# Antibody Fv designs against KhpA

The target was the RNA-binding protein KhpA from unclassified Elusimicrobiota, possibly a single domain of it.

Target sequence: MKELVEYIVKSLVDNSKEVNISIDDSEIGKVIKIKVDDSDKGRIIGKQGKIIKAIRQVVAAAATKKNEKYRVEVLE

Starting Fv, with each chain numbered sequentially: VH: EVQLVQSGGDLVQPGGSLRLSCAVSGFTFSHYWMTWVRQAPGRGLEWVSLIYDDGDTKYADSVKGRFTISRDNSKNTLYLQMNSLRVEDTAVYYCARINLDGRSGLSSDYWGQGTLVTVSS VL: DIQMTQSPSALSASVGDRVTITCQASQDIDEDLNWYQQKPGKAPKLLIYDADRLHTGVPSRFSGGGSGTDFTFTISSLQPEDIATYYCHQSYDDRSTFGQGTKVELK

The two are predicted to dock like this:
């Protein structure tokens, strides 16, 4: 999961060296935390939230294969 | 420290024009999306407009064609040009920074102090 | 546009009371709902984003929840400084919209 999200995010940003993906466990499930350079945050969210929603859909499809539930967030 | 400092509010006649300014500091302005939100006296909050970091814009139907949001990244300043003003445009106008953190972004995490626009004969 | 309906429009409560405000969206907005506090003569202040996330520096007595169309905002123990108007806000769409507000007063 981490490598999948990292691959997608690195293809979307200008500053791929600043990309860091971490996965934390929480009481509601696993949380994928996307850290990018501040100049790239809008690239990950996308206009009308379309990019982050698409990333979330890809993650959900992959999580069904593993029978897992993930949240996806952009870190400060 | 993030600061948004507004100016340009005034009393104008119906059909008049006014330009609001929002000068920002404490963050890299060119990286962030910005919004205008207004509040008529004694009323709730109403979203007015959004500008992306690339300069693309969105408007509420009530102001589309009359208001223009813009930004000057070299001056760290957001603008709202208001034309063909109507009495119902009377409000306190707030600029705000759009939060790009979390699940979807698009919350407004830092706000200017507000400026009053009064449209009256 | 997506309509946001808050309930109640006003309430009175005593210091220490649990206060709950609800917000209903006219369509499914996932968890893309935010809560703001506005004190008289002041700009709104972000309290909660993404339905249940506290913004930096917000006291833990504030909480939010829900997904889809039905959302709640809770103050677990009302303090005098919490007297304000509270607004929900959908950020599912770039053409975002606010609820009409809930005025919280001391009893």
């Amino acid at each position: 999961m981490k490598e999948l999200v990292e691959y997608i995010v690195k293809s979307l940003v200008d500053n791929s060296k600043e990309v860091n993906i971490s996965i934390d466990d929480s009481e509601i499930g696993k949380v994928i935390k996307i850290k990018v350079d501040d100049s790239d945050k809008g690239r990950i969210i996308g206009k009308q939230g379309k990019i982050i929603k698409a990333i979330r859909q890809v993650v959900a499809a992959a999580a069904t294969k593993k029978n897992e539930k993930y949240r996806v967030e952009v870190l400060e | 420290e993030v600061q948004l400092v507004q100016s340009g509010g005034d009393l104008v006649q119906p059909g008049g024009s006014l330009r609001l300014s929002c000068a920002v500091s404490g963050f890299t302005f060119s990286h962030y999306w910005m919004t205008w939100v207004r509040q008529a006296p004694g009323r709730g909050l109403e979203w007015v407009s959004l500008i992306y970091d690339d300069g693309d814009t969105k408007y509420a139907d009530s102001v589309k064609g009359r208001f223009t949001i813009s930004r000057d990244n070299s001056k760290n300043t957001l603008y709202l040009q208001m034309n063909s003003l109507r009495v119902e445009d009377t409000a306190v106008y707030y600029c705000a920074r759009i939060n790009l953190d979390g699940r979807s972004g698009l919350s407004s995490d830092y706000w200017g102090q507000g400026t009053l626009v009064t449209v009256s004969s | 546009d997506i309509q946001m309906t808050q309930s109640p429009s006003a309430l009175s409560a005593s210091v220490g009371d649990r206060v709950t405000i609800t917000c209903q969206a006219s369509q499914d907005i996932d968890e893309d709902l935010n809560w703001y506090q506005q004190k008289p003569g002041k700009a709104p202040k972000l309290l909660i984003y993404d339905a249940d996330r506290l913004h930096t520096g917000v006291p833990s007595r504030f909480s939010g929840g829900g997904s889809g169309t039905d959302f709640t905002f809770t103050i677990s123990s009302l303090q005098p400084e919490d007297i304000a108007t509270y607004y929900c806000h959908q950020s599912y769409d770039d053409r975002s919209t606010f609820g009409q507000g809930t005025k919280v007063e001391l009893k």

All structures and binding outcomes here were predicted by computation, not measured.

## Trial 1: heavy-chain Leu52, light-chain Asp92

Leucine in place of heavy-chain Tyr52, with aspartate in place of light-chain Tyr92, was strongly disfavored by the calculation. The tyrosines had rested against target Lys47 and Lys53 respectively, and Tyr92 also made a backbone hydrogen bond with Lys53. Aromatic rings suit lysine's long side chain, but with no reliable pose, neither loss could be singled out. The starting design remained the template, the basis for further swaps.

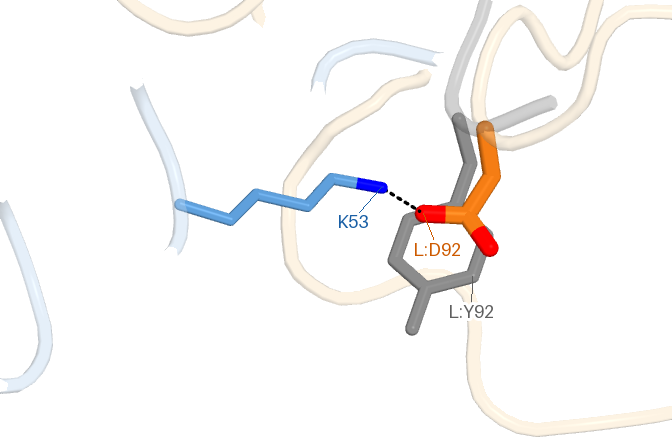
Light-chain aspartate in place of Tyr92 near target Lys53, with old side chains gray, new ones orange and target residues blue. These views use one predicted model apiece and draw its polar contacts as dashes; a bond that most other predictions lack is treated as absent in the text.

## Trial 2: heavy-chain Tyr31 and Trp32

With tyrosine in place of heavy-chain His31 and tryptophan in place of Tyr32, the Fv was predicted to bind more tightly. In CDR-H1, Tyr31 lay against the target's helical Asp38 and Ser39 as histidine had, perhaps covering them better. Trp32 made no lasting contact, and light-chain Asp94 lost its hydrogen bond to the target's Gln48 backbone, so the contacts did not explain the gain. Both swaps entered the template.

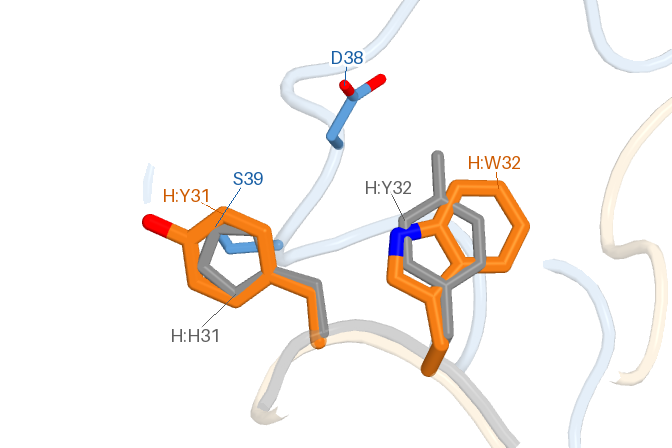
Heavy-chain Tyr31 and Trp32 near target Asp38 and Ser39.

## Trial 3: heavy-chain Glu54, light-chain Asn94

Glutamate in place of heavy-chain Asp54 and asparagine in place of light-chain Asp94 gave weaker predicted binding. Glu54 kept the salt bridge to target Lys47, and Asn94 still touched Gln48 in the same target loop. These unchanged contacts left the decline unexplained, and the template stayed.

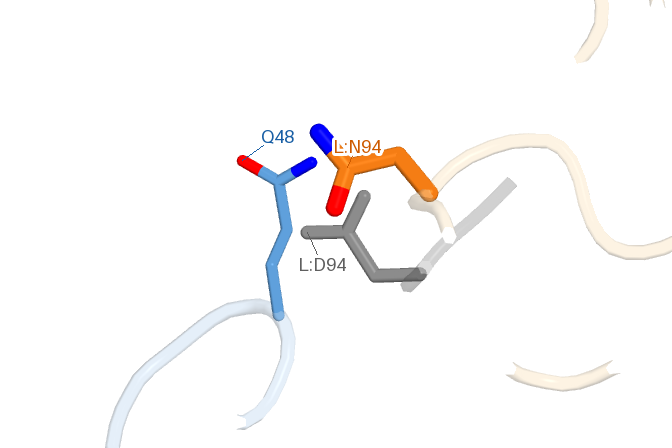
Light-chain Asn94 beside target Gln48.

## Trial 4: heavy-chain His33 and Phe100

The calculation strongly disfavored histidine in place of heavy-chain Trp33 with phenylalanine in place of Leu100. Trp33 had covered target Gly42, Ile45 and Gly46, while Leu100 in CDR-H3 touched Lys41 and Ile45. Glycines leave a flat surface that a broad ring can cover, so histidine may have been too small. No dependable pose emerged, and both swaps were dropped.

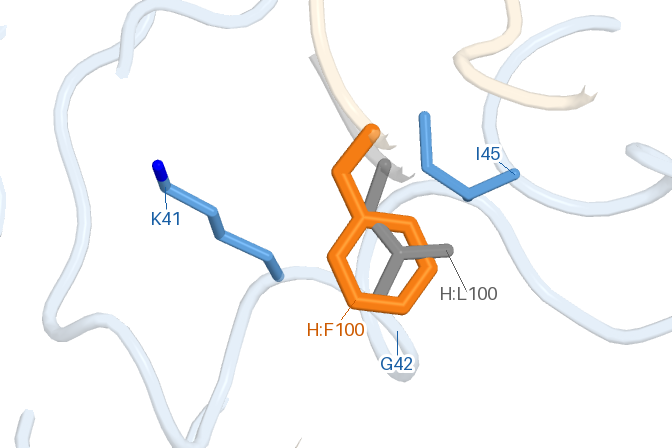
Heavy-chain Phe100 with target Lys41, Gly42 and Ile45.

## Trial 5: heavy-chain Asp52 and Trp103

Aspartate in place of heavy-chain Tyr52, plus tryptophan in place of Arg103, was predicted to bind much more weakly. The pair removed the ring against target Lys47 and an arginine that lay along target Arg56 and made a backbone hydrogen bond with it. Offering Lys47 another acid and removing a positive charge near target Arg71 did not secure a credible pose. The template was unchanged.

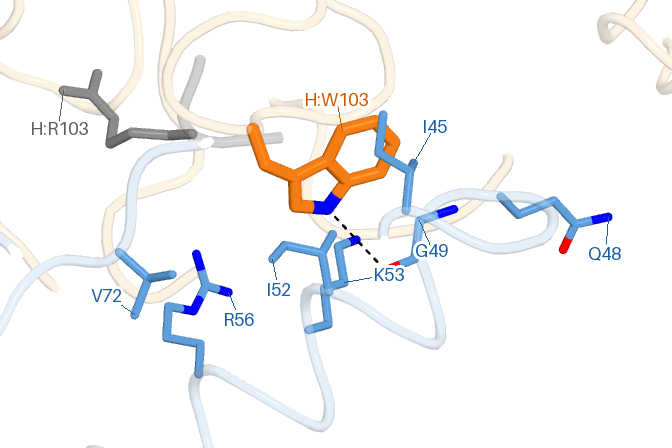
Heavy-chain Trp103 among target residues including Ile52, Lys53 and Arg56.

## Trial 6: heavy-chain Gly56 and Phe103

Glycine in place of heavy-chain Asp56 and phenylalanine in place of Arg103 were heavily disfavored. Glycine gave up a salt bridge to target Lys47. Phe103 left Arg56 for the target strand at Arg71, Val72 and Glu73, packing that apparently could not replace the lost polar contacts. Neither swap was kept.

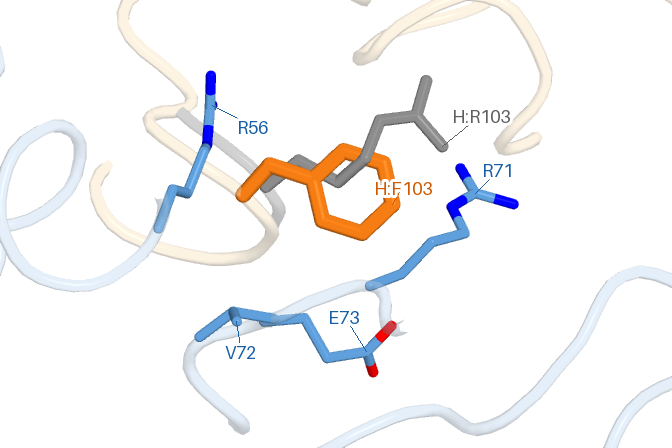
Heavy-chain Phe103 with target Arg56, Arg71, Val72 and Glu73.

## Trial 7: heavy-chain Trp101 and Thr104

Tryptophan in place of heavy-chain Asp101, with threonine in place of Ser104, was favored by the calculation. Asp101 had formed a salt bridge with target Lys41 but sat close to the like-charged Glu76. Tryptophan packed against Val74 and Glu76, plausibly trading repulsion for buried surface. Thr104 brushed target Gly49, Ile52 and Lys53, besides the Ile45 and Arg56 that serine had grazed. Either swap could have helped, and both joined the template.

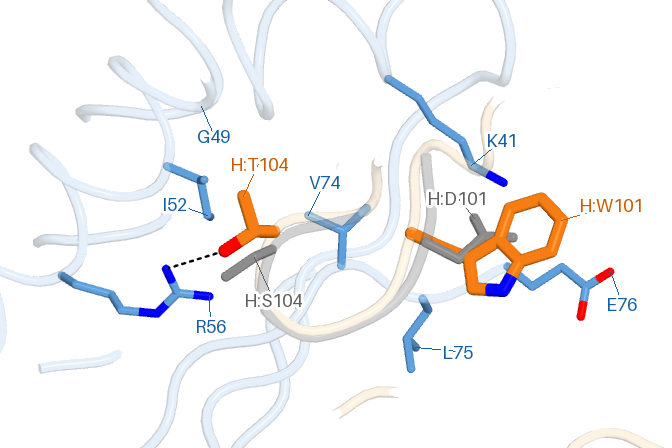
Heavy-chain Trp101 and Thr104 with target residues including Lys41, Ile52, Val74 and Glu76.

## Trial 8: heavy-chain Asn102 and Gln107, light-chain Lys55

Asparagine in place of heavy-chain Gly102, glutamine in place of heavy-chain Ser107 and lysine in place of light-chain His55 were together predicted to tighten binding. Asn102 retained the backbone-to-backbone hydrogen bond with target Val74, while the other two positions still made no steady contact.

The effect may have been indirect: heavy-chain Trp32 now reached target Asp38, Trp101 reached Lys41, and Arg103 no longer sat near Arg71, although heavy-chain Asp109 approached the like-charged Glu76. All three swaps were carried into the template.

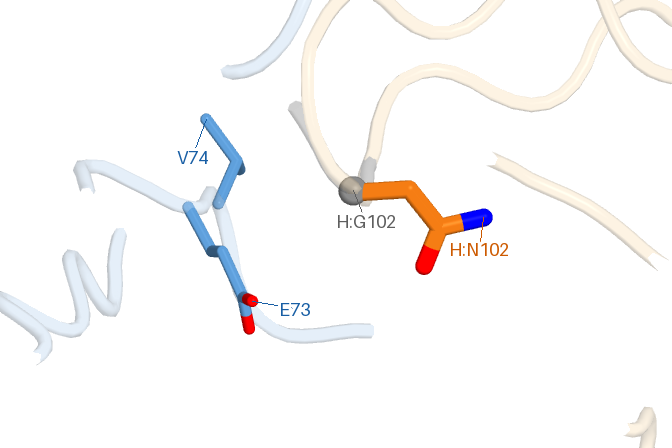
Heavy-chain Asn102 beside target Glu73 and Val74.

## Trial 9: heavy-chain His31, Phe52 and Ile104

Much weaker binding was predicted for histidine in place of heavy-chain Tyr31, phenylalanine in place of Tyr52 and isoleucine in place of Thr104. His31 and Phe52 kept their target partners, Ile104 packed against target Ile52, and light-chain Asp32 gained a salt bridge to Arg56. However, heavy-chain Trp32 lost target Asp38 and Trp101 lost Lys41, suggesting that the loops sat less well. The template stood.

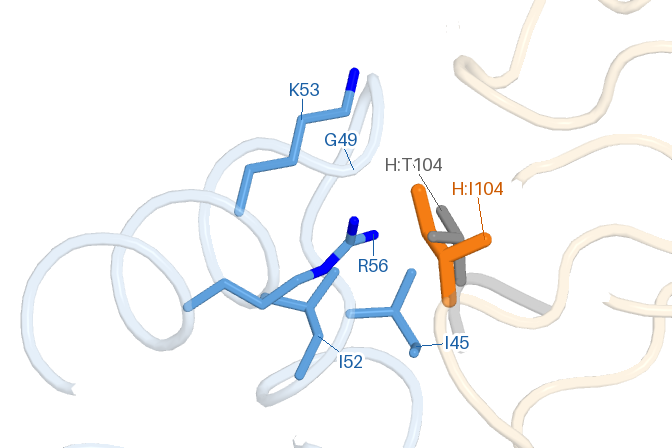
Heavy-chain Ile104 among target Ile45, Gly49, Ile52, Lys53 and Arg56.

## Trial 10: heavy-chain Val100 and Ser102

Valine in place of heavy-chain Leu100, paired with serine in place of Asn102, was strongly disfavored. Valine still touched target Lys41, but Ser102 lost the backbone hydrogen bond to Val74. Heavy-chain Trp101 also left Val74, and Trp32 left Asp38. Since that bond needs no side chain, a change in CDR-H3 shape was a plausible cause. The swaps were discarded.

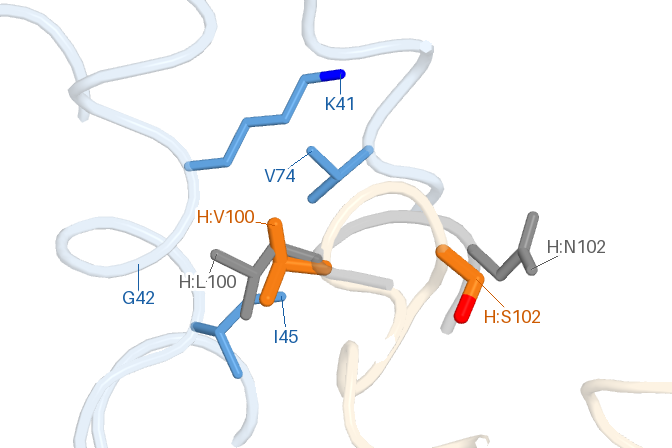
Heavy-chain Val100 and Ser102 with target Lys41, Gly42, Ile45 and Val74.

## Trial 11: heavy-chain His31, Tyr33 and Leu101

An Fv with histidine in place of heavy-chain Tyr31, tyrosine in place of Trp33 and leucine in place of Trp101 was predicted to bind far more weakly. All three side chains shrank, probably reducing cover over target Asp38 and Ser39, the patch around Ile45, and Lys41, Val74 and Glu76. The pose was too uncertain to check this, and the template was retained.

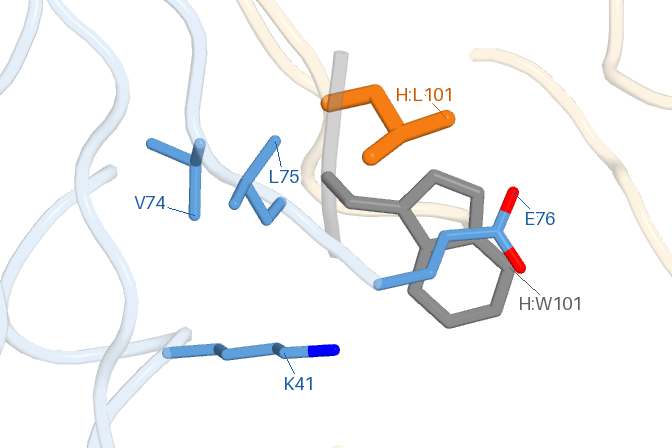
Heavy-chain Leu101 near target Lys41, Val74, Leu75 and Glu76.

## Trial 12: heavy-chain Val31, light-chain Arg94

The calculation heavily disfavored valine in place of heavy-chain Tyr31 with arginine in place of light-chain Asp94. The pose shifted: Val31 left target Asp38 and Ser39 and only grazed Gly42, while heavy-chain Trp32 lost Asp38 and Trp33 lost Gly46. In the template, Asp94 again hydrogen-bonded to the target's Gln48 backbone. Arginine lost that bond and may have been ill-suited to this lysine-rich region. Neither swap went forward.

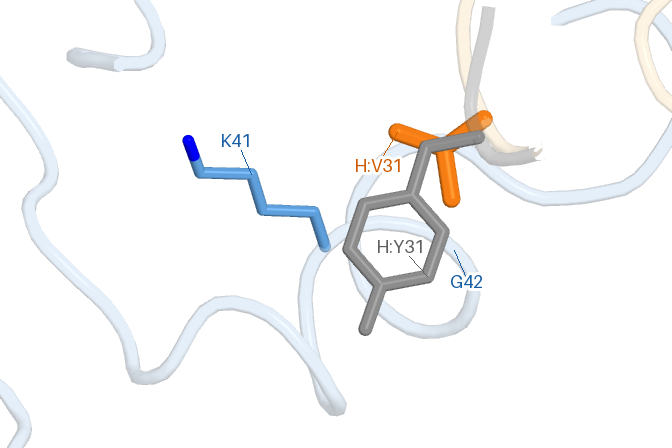
Heavy-chain Val31 near target Lys41 and Gly42, with the old binder laid onto the new pose.

## Trial 13: heavy-chain Phe100 and Trp104

Phenylalanine in place of heavy-chain Leu100 and tryptophan in place of Thr104 greatly weakened predicted binding. Phe100 reached target Gly42 and Ile45 as well as Lys41, and Trp104 pressed against Ile52 and Lys53. Yet heavy-chain Trp101 lost Lys41 and Val74, and Trp32 lost Asp38, so the added bulk may have displaced useful contacts. The template did not change.

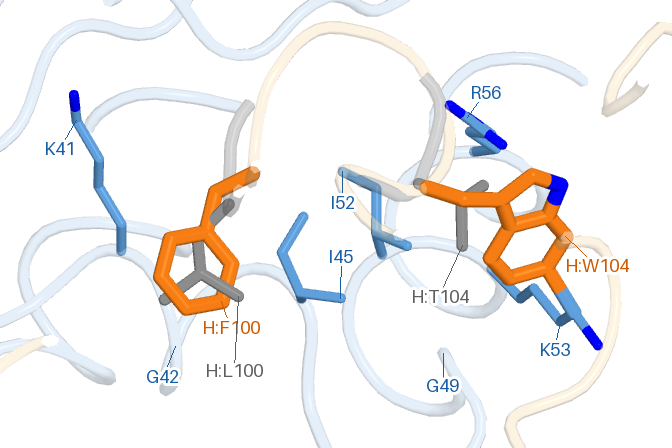
Heavy-chain Phe100 and Trp104 with target residues including Lys41, Ile45, Ile52 and Lys53.

## Trial 14: heavy-chain Met100, Gly102 and Asn103

Methionine in place of heavy-chain Leu100, glycine in place of Asn102 and asparagine in place of Arg103 were disfavored. Their contact with target Lys41 and hydrogen bonds with Val74 and Arg56 survived. The shorter Asn103 no longer lay along Arg56, heavy-chain Trp101 left Lys41, and light-chain Asp94 lost its hydrogen bond. These losses perhaps outweighed the relief of charge repulsion at Arg56, and the template stayed.

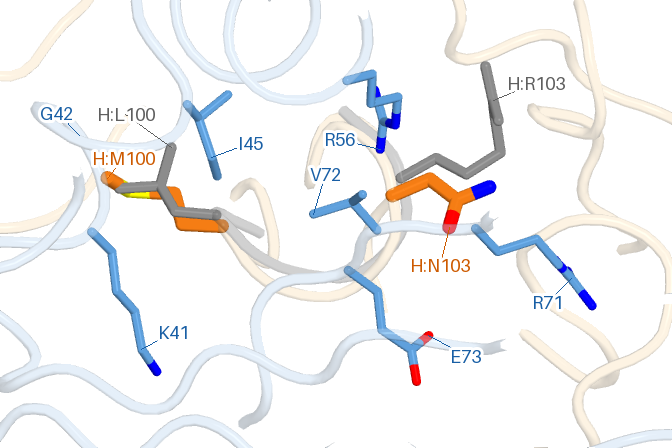
Heavy-chain Asn103 and Met100 with target residues including Lys41, Arg56 and Arg71.

## Trial 15: heavy-chain Phe52 and Pro54

With phenylalanine in place of heavy-chain Tyr52 and proline in place of Asp54, the Fv was predicted to bind much more weakly. Both positions had held target Lys47. Phenylalanine lacked the hydroxyl, while proline removed a salt-bridging acid and may have distorted CDR-H2. No reliable pose was found, and both swaps were dropped.

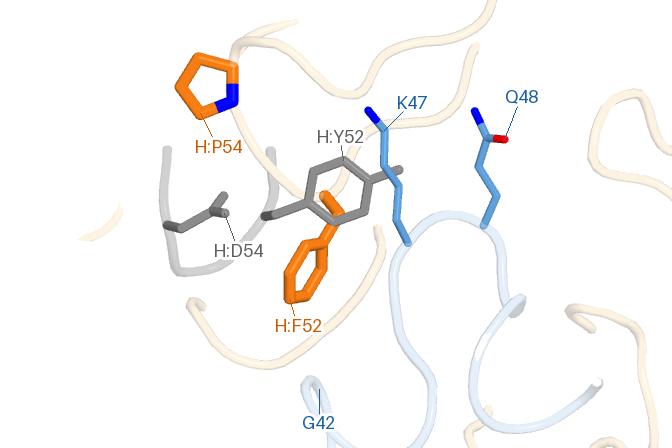
Heavy-chain Phe52 and Pro54 near target Gly42, Lys47 and Gln48.

## The final design and what the predictions favor

The trial 8 design was best overall, with a confidently modelled interface and far tighter predicted binding than the start.

Final sequence: VH: EVQLVQSGGDLVQPGGSLRLSCAVSGFTFSYWWMTWVRQAPGRGLEWVSLIYDDGDTKYADSVKGRFTISRDNSKNTLYLQMNSLRVEDTAVYYCARINLWNRTGLQSDYWGQGTLVTVSS VL: DIQMTQSPSALSASVGDRVTITCQASQDIDEDLNWYQQKPGKAPKLLIYDADRLKTGVPSRFSGGGSGTDFTFTISSLQPEDIATYYCHQSYDDRSTFGQGTKVELK

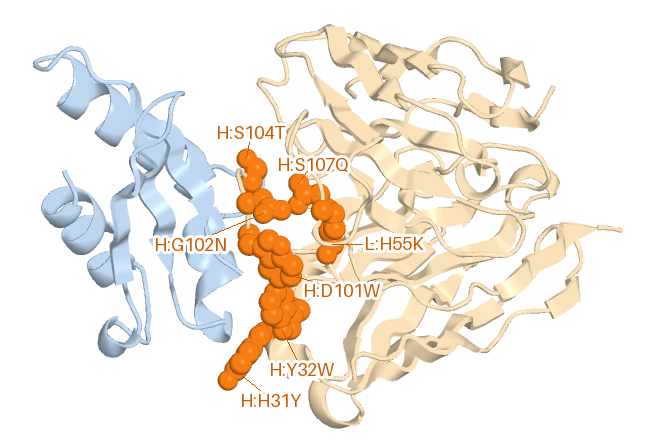
The final complex, with the target pale blue, the binder pale orange and side chains that differ from the start as orange spheres.

Every trial combined swaps, so single-position preferences remain inferences. The predictions favored large heavy-chain aromatics: Tyr31 and Trp32 at target Asp38, Trp33 over Gly42, Ile45 and Gly46, and Trp101 across Lys41, Val74 and Glu76. Target Lys47 was best served by heavy-chain Tyr52 with the short acids Asp54 and Asp56.

In CDR-H3, they favored medium-sized Leu100 against target Lys41, a backbone at 102 that bonds to Val74, long Arg103 along Arg56 despite the shared charge, and small Thr104. The light chain contributed Tyr92 at target Lys53, Asp94 at Gln48 and an Arg53 salt bridge to Glu73.

The predictions argued against shrinking the contacting aromatics, removing the acids facing target Lys47 and Gln48, and adding bulk at heavy-chain 100 or 104, where extra local packing came with lost contacts elsewhere.